# Substitutions in an antibody Fv against a DJ-1/PfpI domain-containing protein

The target is a DJ-1/PfpI domain-containing protein from Agaricomycetes.

Target sequence: MSTRKNVLFVFTSVDKNLLGNPSGWYLPEGAHPYYVLSPKHNITFASPKGPNPPVDSVSIDQFKDDDECVKFLGDSVAQKFLAEAKKLSDVNAKDYDAVLYVGGCITPRFPVHKRLEAEQASLNGFF

Starting Fv, with heavy (HC) and light (LC) chains each numbered sequentially: VH: QVQLQQPGAELVKPGTSMKLSCKASGYDFTISAMHWVKQRPGQGLEWIGMIQPYFGFVKYNENFKSKATLTVDKSSSTAYMQFSSLTSEDSAVYYCVRLDLYAPEDPDPDDYWGQGTTLTVSS VL: DIVLTQSPASLAVSLGQRATISCRASESLTDGTDTQMHWYQQKPGQPPKLLIFRGSILDSGIPVRFSGSGSRTDFTLTINPVEADDVATYYCHQGYVFPATFGSGTKLEIK

Co-folded model of the target and the binder:
């Protein structure tokens, strides 16, 4: 069996883009890889500003019928990790085997390949 | 310790609306979703929906979407279910539930039920 | 919606014997090794009490005479040996897909 790895999720702290429009981390970019990786690995959440990285509120509405996104929103473990997210300046990269970046809005077709992307992120993280 | 306080019984007339309360304590109310479950006398359990208190996000069972509205008051750590236009078919026990069973990564899932409110809609 | 079909609807078992309750899901509740089916016990006037989660894992404080087995669509709750305290209604439950659903229940009695 594969050895459990330490995987760091880095969420954006930006709540507006360069044009001043609402932004934040895109819900399926956090939720889908979380459920792929968390059974197999140790997950840590961080963001540049630390606790409570801002979710893209539009993505909540867009994915209201995506069961993993809905579960993520109600998942007390995942939500506690967000609420207590480490400030990125306090994170030592040597402590982690992989890094996954959870950023802004991407095309609506992103969730179609969520499991493959999470596995690729785990393999590619520390290079 | 987690506690969910519900009124024990409510008696109401048909055609009225009412709001059932569920006061939570012993955990961070904003982190966990609150679920609501209906149980009619001598019958099984029906999931009504869930609300995530921090975002105000609600997922309904379609069968209850026109009957119930889920809300929260974060400052008092209280979840509410409001009924539209009650009928005798709404007479049941209503539970609020802190459920974390659905997250596969939780090694010790939290499952806390209120004692239930017995709602009687009497003509 | 996933329909959970329990059988039997009621069951009478002598003290010290084995009780077996089945739950059949209309769709698979297993993704790889992850099974999202749970068992509750409910006594009159009380809320449901979690017995077993994810098919086979006993909740904290539940006696080992309760066990869960099965995968995909066919699941079994076994009580062995049955004790007087086990008189209750038992429900299977899934939240694998929304809406979450419950089985119709199995009422256990001592004969």
């Amino acid at each position: 069996m594969s050895t459990r790895k330490n995987v760091l999720f880095v969420f954006t702290s930006v709540d507006k883009n360069l044009l001043g429009n609402p932004s934040g981390w895109y819900l399926p970019e956090g939720a889908h890889p979380y459920y792929v990786l968390s059974p197999k690995h140790n997950i840590t959440f961080a963001s540049p500003k630390g606790p409570n990285p801002p979710v893209d509120s539009v993505s909540i509405d867009q994915f209201k019928d995506d069961d993993e996104c809905v579960k993520f929103l109600g998942d007390s473990v995942a939500q506690k990790f967000l609420a207590e997210a480490k400030k990125l300046s306090d994170v030592n990269a040597k402590d982690y085997d992989a890094v996954l970046y959870v950023g802004g809005c991407i095309t609506p077709r992103f969730p179609v390949h969520k499991r493959l992307e999470a596995e690729q992120a785990s393999l590619n993280g520390f290079f | 310790q987690v506690q969910l306080q519900q009124p024990g019984a409510e008696l109401v007339k048909p055609g009225t609306s009412m709001k059932l309360s569920c006061k939570a304590s012993g955990y961070d109310f904003t982190i966990s979703a609150m679920h609501w479950v209906k149980q009619r006398p001598g019958q099984g359990l029906e999931w009504i929906g869930m609300i995530q208190p921090y975002f105000g996000f609600v997922k309904y069972n379609e069968n209850f979407k026109s009957k119930a509205t889920l809300t929260v008051d974060k400052s008092s750590s209280t979840a509410y279910m409001q009924f539209s236009s009650l009928t005798s078919e709404d007479s049941a026990v209503y539970y609020c539930v802190r459920l974390d069973l659905y997250a596969p990564e939780d090694p010790d899932p939290d499952d806390y039920w209120g004692q239930g409110t017995t709602l009687t809609v009497s003509s | 919606d996933i329909v959970l079909t329990q059988s039997p609807a009621s069951l009478a078992v002598s003290l010290g014997q084995r009780a077996t309750i089945s739950c059949r899901a209309s769709e698979s509740l297993t993704d790889g090794t992850d099974t999202q089916m749970h068992w509750y016990q409910q006594k009159p006037g009380q809320p449901p009490k979690l017995l077993i989660f994810r098919g086979s894992i006993l909740d904290s404080g539940i006696p080992v005479r309760f066990s869960g087995s099965g995968s995909r669509t066919d699941f079994t709750l076994t009580i062995n040996p049955v004790e007087a305290d086990d008189v209750a209604t038992y429900y299977c439950h899934q939240g694998y897909v929304f809406p979450a659903t419950f089985g119709s229940g199995t009422k256990l009695e001592i004969k």

All structures and binding effects described here are computed predictions, not measurements.

## Design 1: HC Ala33→Val and HC Phe57→Trp

With HC Ala33→Val and HC Phe57→Trp, the design scores far below the starting Fv, which serves as the reference. In that reference, HC Ala33 in CDR-H1 rests against target Gly74, while HC Phe57 in CDR-H2 packs on target Ile60, Lys64, Val70 and Leu73. The variant cannot be placed reliably on the target, so its contacts are unknown. Both side chains grow, and either might crowd a close fit.

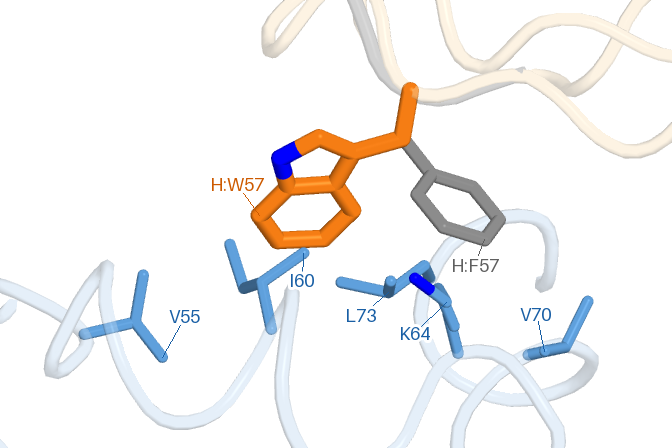
HC Phe57→Trp, overlaid on the earlier pose near target Ile60, Lys64, Val70 and Leu73, with the old side chain gray, the new one orange and target residues blue. Each close-up shows one of several predicted models, with close polar atoms joined by dashes; the text follows the consensus of the predictions, so the two can differ.

## Design 2: HC Ala33→Ser and LC Phe98→Ile

Pairing HC Ala33→Ser with LC Phe98→Ile also scores far below the reference, and no dependable pose emerges. LC Phe98 in CDR-L3 ordinarily lies across target Asp67, Val70 and Lys71. Isoleucine is hydrophobic too, but may not cover the same stretch of helix, while serine brings a polar group toward target Gly74. Either could be responsible.

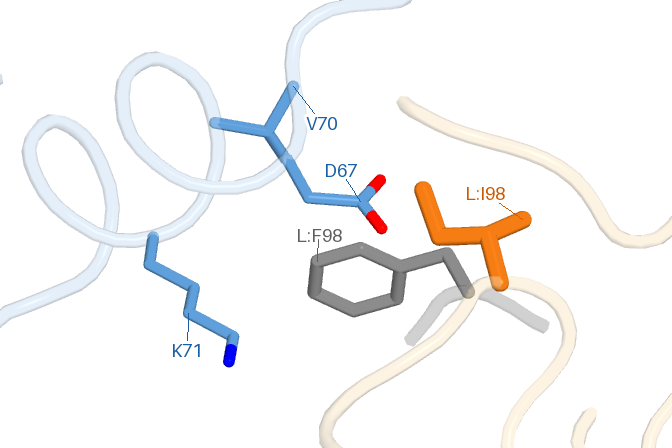
LC Phe98→Ile, overlaid on the earlier pose beside target Asp67, Val70 and Lys71.

## Design 3: HC Ser32→Tyr and LC Gly32→Leu

The combination of HC Ser32→Tyr and LC Gly32→Leu scores far above the reference. HC Ser32 only grazes target Ser76, whereas tyrosine packs on Ser76 and Lys80 and hydrogen-bonds to that lysine. LC position 32, in CDR-L1, makes no lasting contact before or after. The tyrosine's longer reach is the likelier explanation, though the substitutions are not separated.

Nearby, HC Met50 gains packing on target Gly74 as HC Ala33 loses it, and HC Phe55 reaches target Gln79. Hydrogen bonds from HC Gln52 to the target Leu73 backbone and from HC Asp100 to target Ser76 disappear. This design becomes the reference, with both substitutions carried forward.

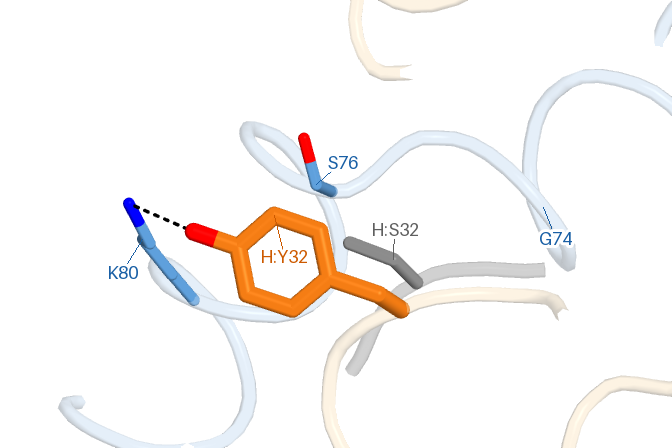
HC Ser32→Tyr with target Gly74, Ser76 and Lys80.

## Design 4: HC Ile31→Phe and LC Val97→Leu

HC Ile31→Phe with LC Val97→Leu scores far below the new reference, leaving the binding pose uncertain. HC Ile31 in CDR-H1 fits against target Ser76, Gln79 and Lys80, while LC Val97 in CDR-L3 just brushes target Asp67. A rigid ring may not fit where the branched isoleucine does, but leucine could also disturb its own loop.

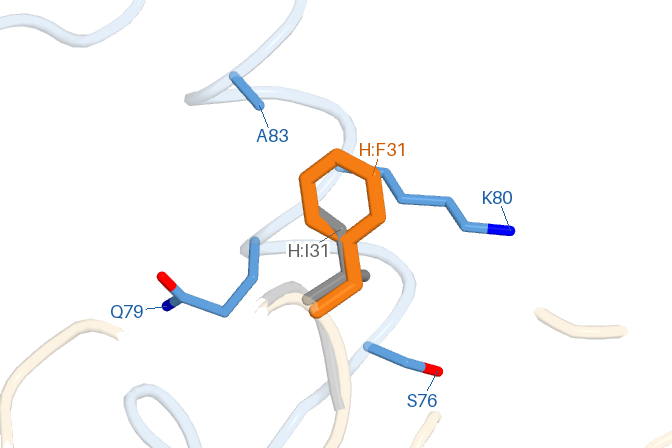
HC Ile31→Phe near target Ser76, Gln79, Lys80 and Ala83.

## Design 5: HC Ile31→His and HC Pro104→Leu

A design carrying HC Ile31→His and HC Pro104→Leu scores far below the reference, again without a trustworthy pose. Histidine puts a polar ring where isoleucine packs on the target helix. HC Pro104 lies against target Tyr35, and because proline restricts the backbone, replacing it may loosen CDR-H3 as well.

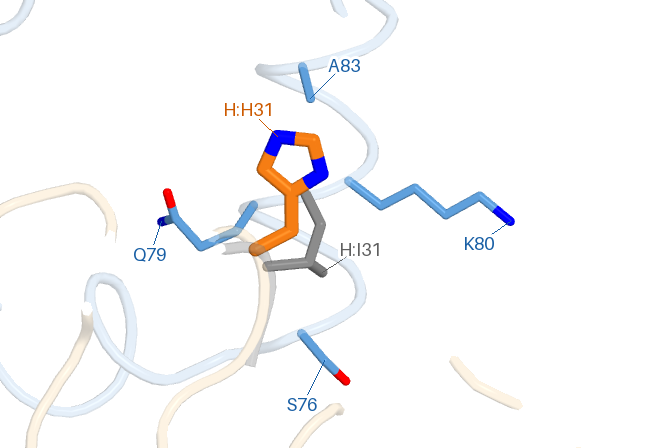
HC Ile31→His beside target Ser76, Gln79, Lys80 and Ala83.

## Design 6: HC Ile31→Lys and HC Glu105→Thr

Together, HC Ile31→Lys and HC Glu105→Thr score far below the reference, and the complex is too uncertain to read. The new lysine could be repelled by target Lys80, while threonine shortens a CDR-H3 residue that touches target Ser38. The three designs replacing HC Ile31 suggest that its compact, nonpolar shape matters, although each includes another substitution.

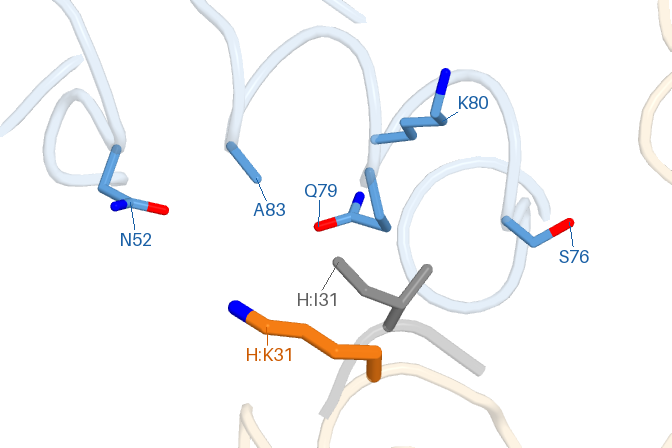
HC Ile31→Lys with target Asn52, Ser76, Gln79, Lys80 and Ala83.

## Design 7: HC Phe57→Tyr and HC Asp100→Ser

Introducing HC Phe57→Tyr and HC Asp100→Ser yields a design that scores far below the reference and has no reliable placement. Tyrosine adds only a hydroxyl, but that group may be hard to accommodate near target Ile60, Val70 and Leu73. HC Asp100 hardly meets target Ser76, though it could help shape CDR-H3.

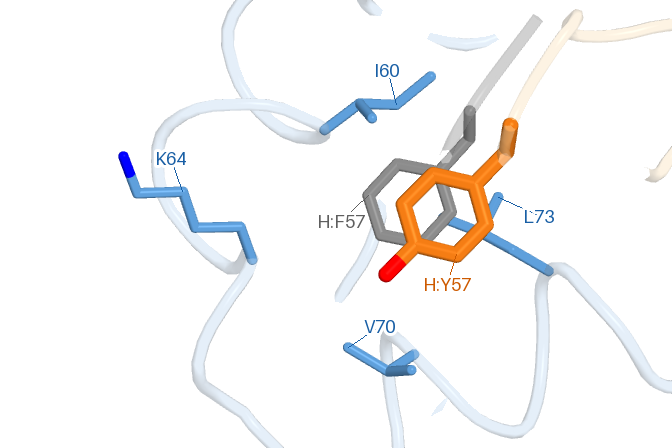
HC Phe57→Tyr among target Ile60, Lys64, Val70 and Leu73.

## Design 8: HC Lys59→Gln and LC Phe98→Asn

With HC Lys59→Gln and LC Phe98→Asn, the Fv scores far below the reference, and its pose is unresolved. HC Lys59 in CDR-H2 forms a salt bridge with target Asp65 and packs on Val70; LC Phe98 covers target Val70 and Lys71. Neutral glutamine cannot form that bridge, and asparagine offers little nonpolar surface, so the pair plausibly weakens two neighboring contacts.

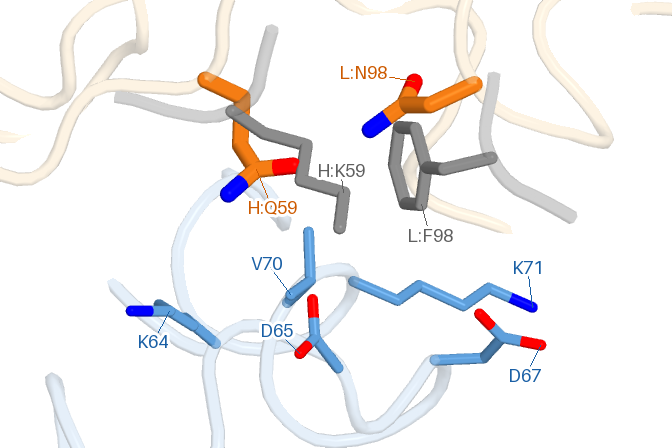
HC Lys59→Gln and LC Phe98→Asn near target Lys64, Asp65, Asp67, Val70 and Lys71.

## Design 9: HC Glu105→Ser

On its own, HC Glu105→Ser scores above the reference. Where glutamate leans on target Ser38, serine hydrogen-bonds to target Tyr34, and LC Asp34 gains a salt bridge with target Lys71. A small, neutral side chain may let this acidic loop settle more comfortably. Threonine is chemically similar, but its accompanying lysine in design 6 prevents a fair comparison. The serine is kept in the new reference.

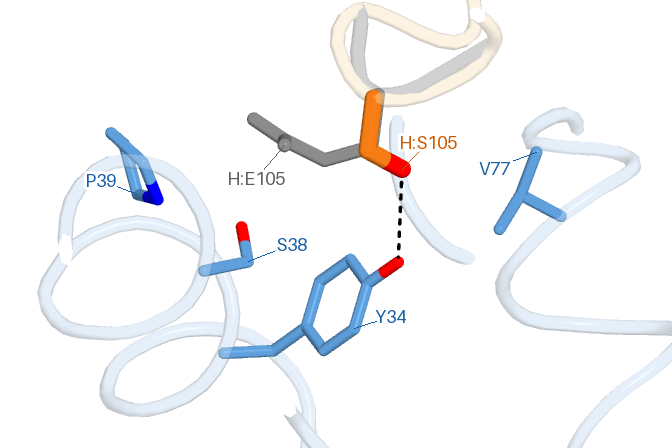
HC Glu105→Ser with target Tyr34, Ser38, Pro39 and Val77.

## Design 10: HC Tyr32→His and HC Phe57→Gln

The design with HC Tyr32→His and HC Phe57→Gln scores far below the reference. Histidine still touches target Ser76 but lacks the hydrogen bond to Lys80. Glutamine retains contact with target Lys64, Val70 and Leu73 but misses Ile60.

HC Ile31 also loses target Ser76 and Lys80, and HC Met50 loses target Gly74. New hydrogen bonds from HC Gln52 to the target Leu73 backbone and from the LC Tyr96 backbone to target Lys71 apparently do not compensate for the lost packing.

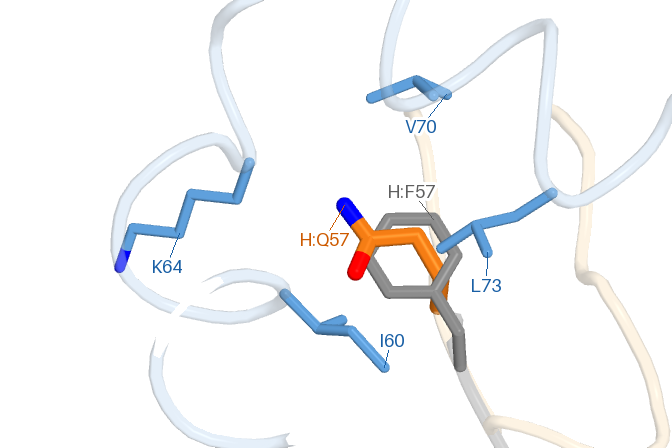
HC Phe57→Gln beside target Ile60, Lys64, Val70 and Leu73.

## Design 11: HC Phe57→Ile and HC Tyr102→Lys

HC Phe57→Ile plus HC Tyr102→Lys scores far below the reference, with no credible pose to inspect. Isoleucine preserves the hydrophobic character of position 57 but lacks the broad, flat ring. HC Tyr102 in CDR-H3 only skims target Lys71 and Asp75, so a lysine there could meet either repulsion or attraction. The two effects cannot be disentangled.

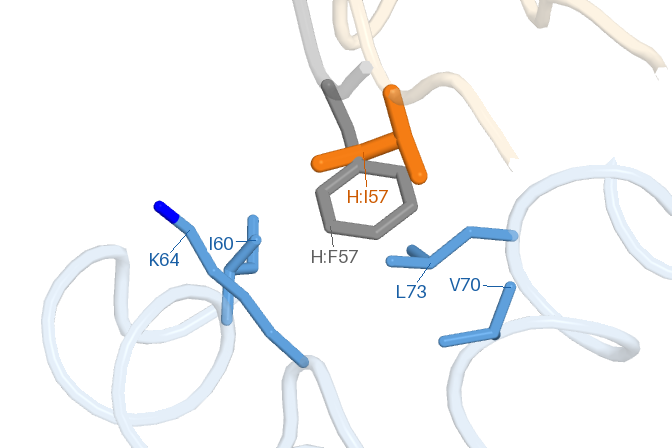
HC Phe57→Ile near target Ile60, Lys64, Val70 and Leu73.

## Design 12: HC Phe55→Tyr and HC Tyr102→Phe

Combining HC Phe55→Tyr with HC Tyr102→Phe scores above the reference. In CDR-H2, HC Tyr55 preserves packing on target Val55, Ile60, Leu73 and Gln79, and adds a hydrogen bond to Gln79. HC Phe102 now packs on target Lys71 and Gly74, perhaps because a ring without a hydroxyl can sit closer. LC Phe98 also picks up target Asp67.

Meanwhile, HC Lys59 loses its salt bridge with target Asp65 and its hydrogen bond to the Lys64 backbone, and the bridge from LC Asp34 to target Lys71 goes too. Those interactions therefore seem dispensable here. Both substitutions enter the reference, with their individual contributions unknown.

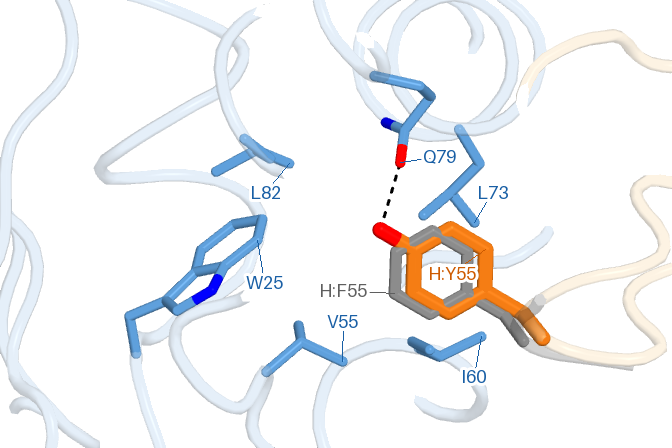
HC Phe55→Tyr with target Trp25, Val55, Ile60, Leu73, Gln79 and Leu82.

## Design 13: HC Asp100→Glu

HC Asp100→Glu scores about level with the reference. The longer side chain turns a marginal contact with target Ser76 into a hydrogen bond, and HC Lys59 regains its bridge to target Asp65. However, HC Phe102 loses target Gly74. These changes may offset one another, and the aspartate stays.

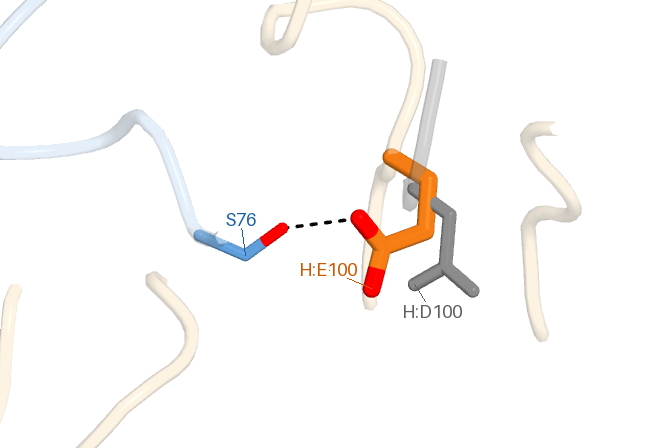
HC Asp100→Glu beside target Ser76.

## Design 14: HC Tyr32→Phe

With HC Tyr32→Phe, the design scores about the same as the reference, which is retained. Both rings pack on target Ser76, and the reference tyrosine no longer shows its earlier hydrogen bond to Lys80. This suggests that the ring matters more than the hydroxyl.

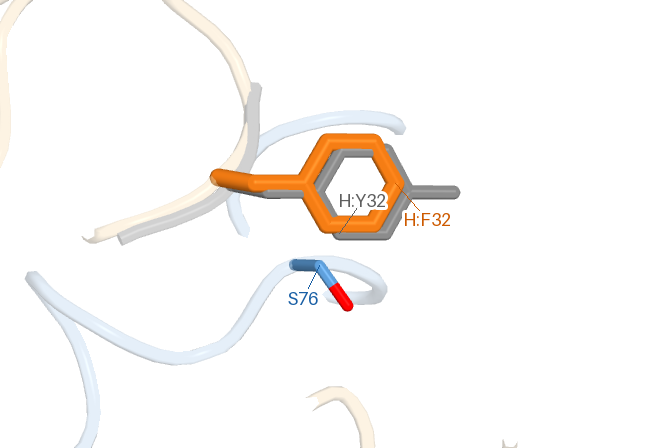
HC Tyr32→Phe beside target Ser76.

## The resulting Fv

Design 12 is the best overall, scoring far above the starting Fv with a confidently predicted interface. It carries HC Ser32→Tyr, Phe55→Tyr, Glu105→Ser and Tyr102→Phe, along with LC Gly32→Leu.

Final sequence: VH: QVQLQQPGAELVKPGTSMKLSCKASGYDFTIYAMHWVKQRPGQGLEWIGMIQPYYGFVKYNENFKSKATLTVDKSSSTAYMQFSSLTSEDSAVYYCVRLDLFAPSDPDPDDYWGQGTTLTVSS VL: DIVLTQSPASLAVSLGQRATISCRASESLTDLTDTQMHWYQQKPGQPPKLLIFRGSILDSGIPVRFSGSGSRTDFTLTINPVEADDVATYYCHQGYVFPATFGSGTKLEIK

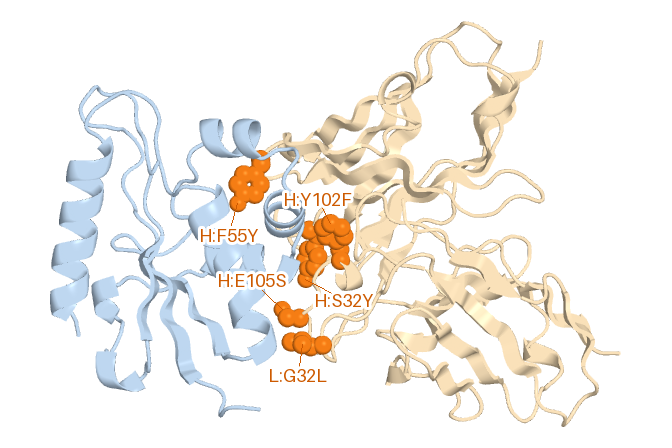
The whole final complex, with the target pale blue, the binder pale orange and side chains that differ from the start as orange spheres.

## What this target wants from a binder

The predictions favor aromatic packing across target Ile60, Val70, Lys71, Leu73 and Gly74. Phenylalanines at HC 57, HC 102 and LC 98 supply much of it, supported by HC Met50 and by HC Tyr55, whose hydroxyl reaches target Gln79. Around target Ser76 and Lys80, they favor isoleucine at HC 31 and tyrosine or phenylalanine at HC 32. In CDR-H3, HC Pro104 packs on target Tyr35, and serine is preferred to glutamate at HC 105, although its hydrogen bond does not persist in the final model.

The predictions argue against replacing HC Ile31, Ala33 or Phe57, or LC Phe98, with the caveat that each was changed only alongside another residue. They also discourage giving up close packing for extra hydrogen bonds or salt bridges, which do not by themselves ensure stronger predicted binding.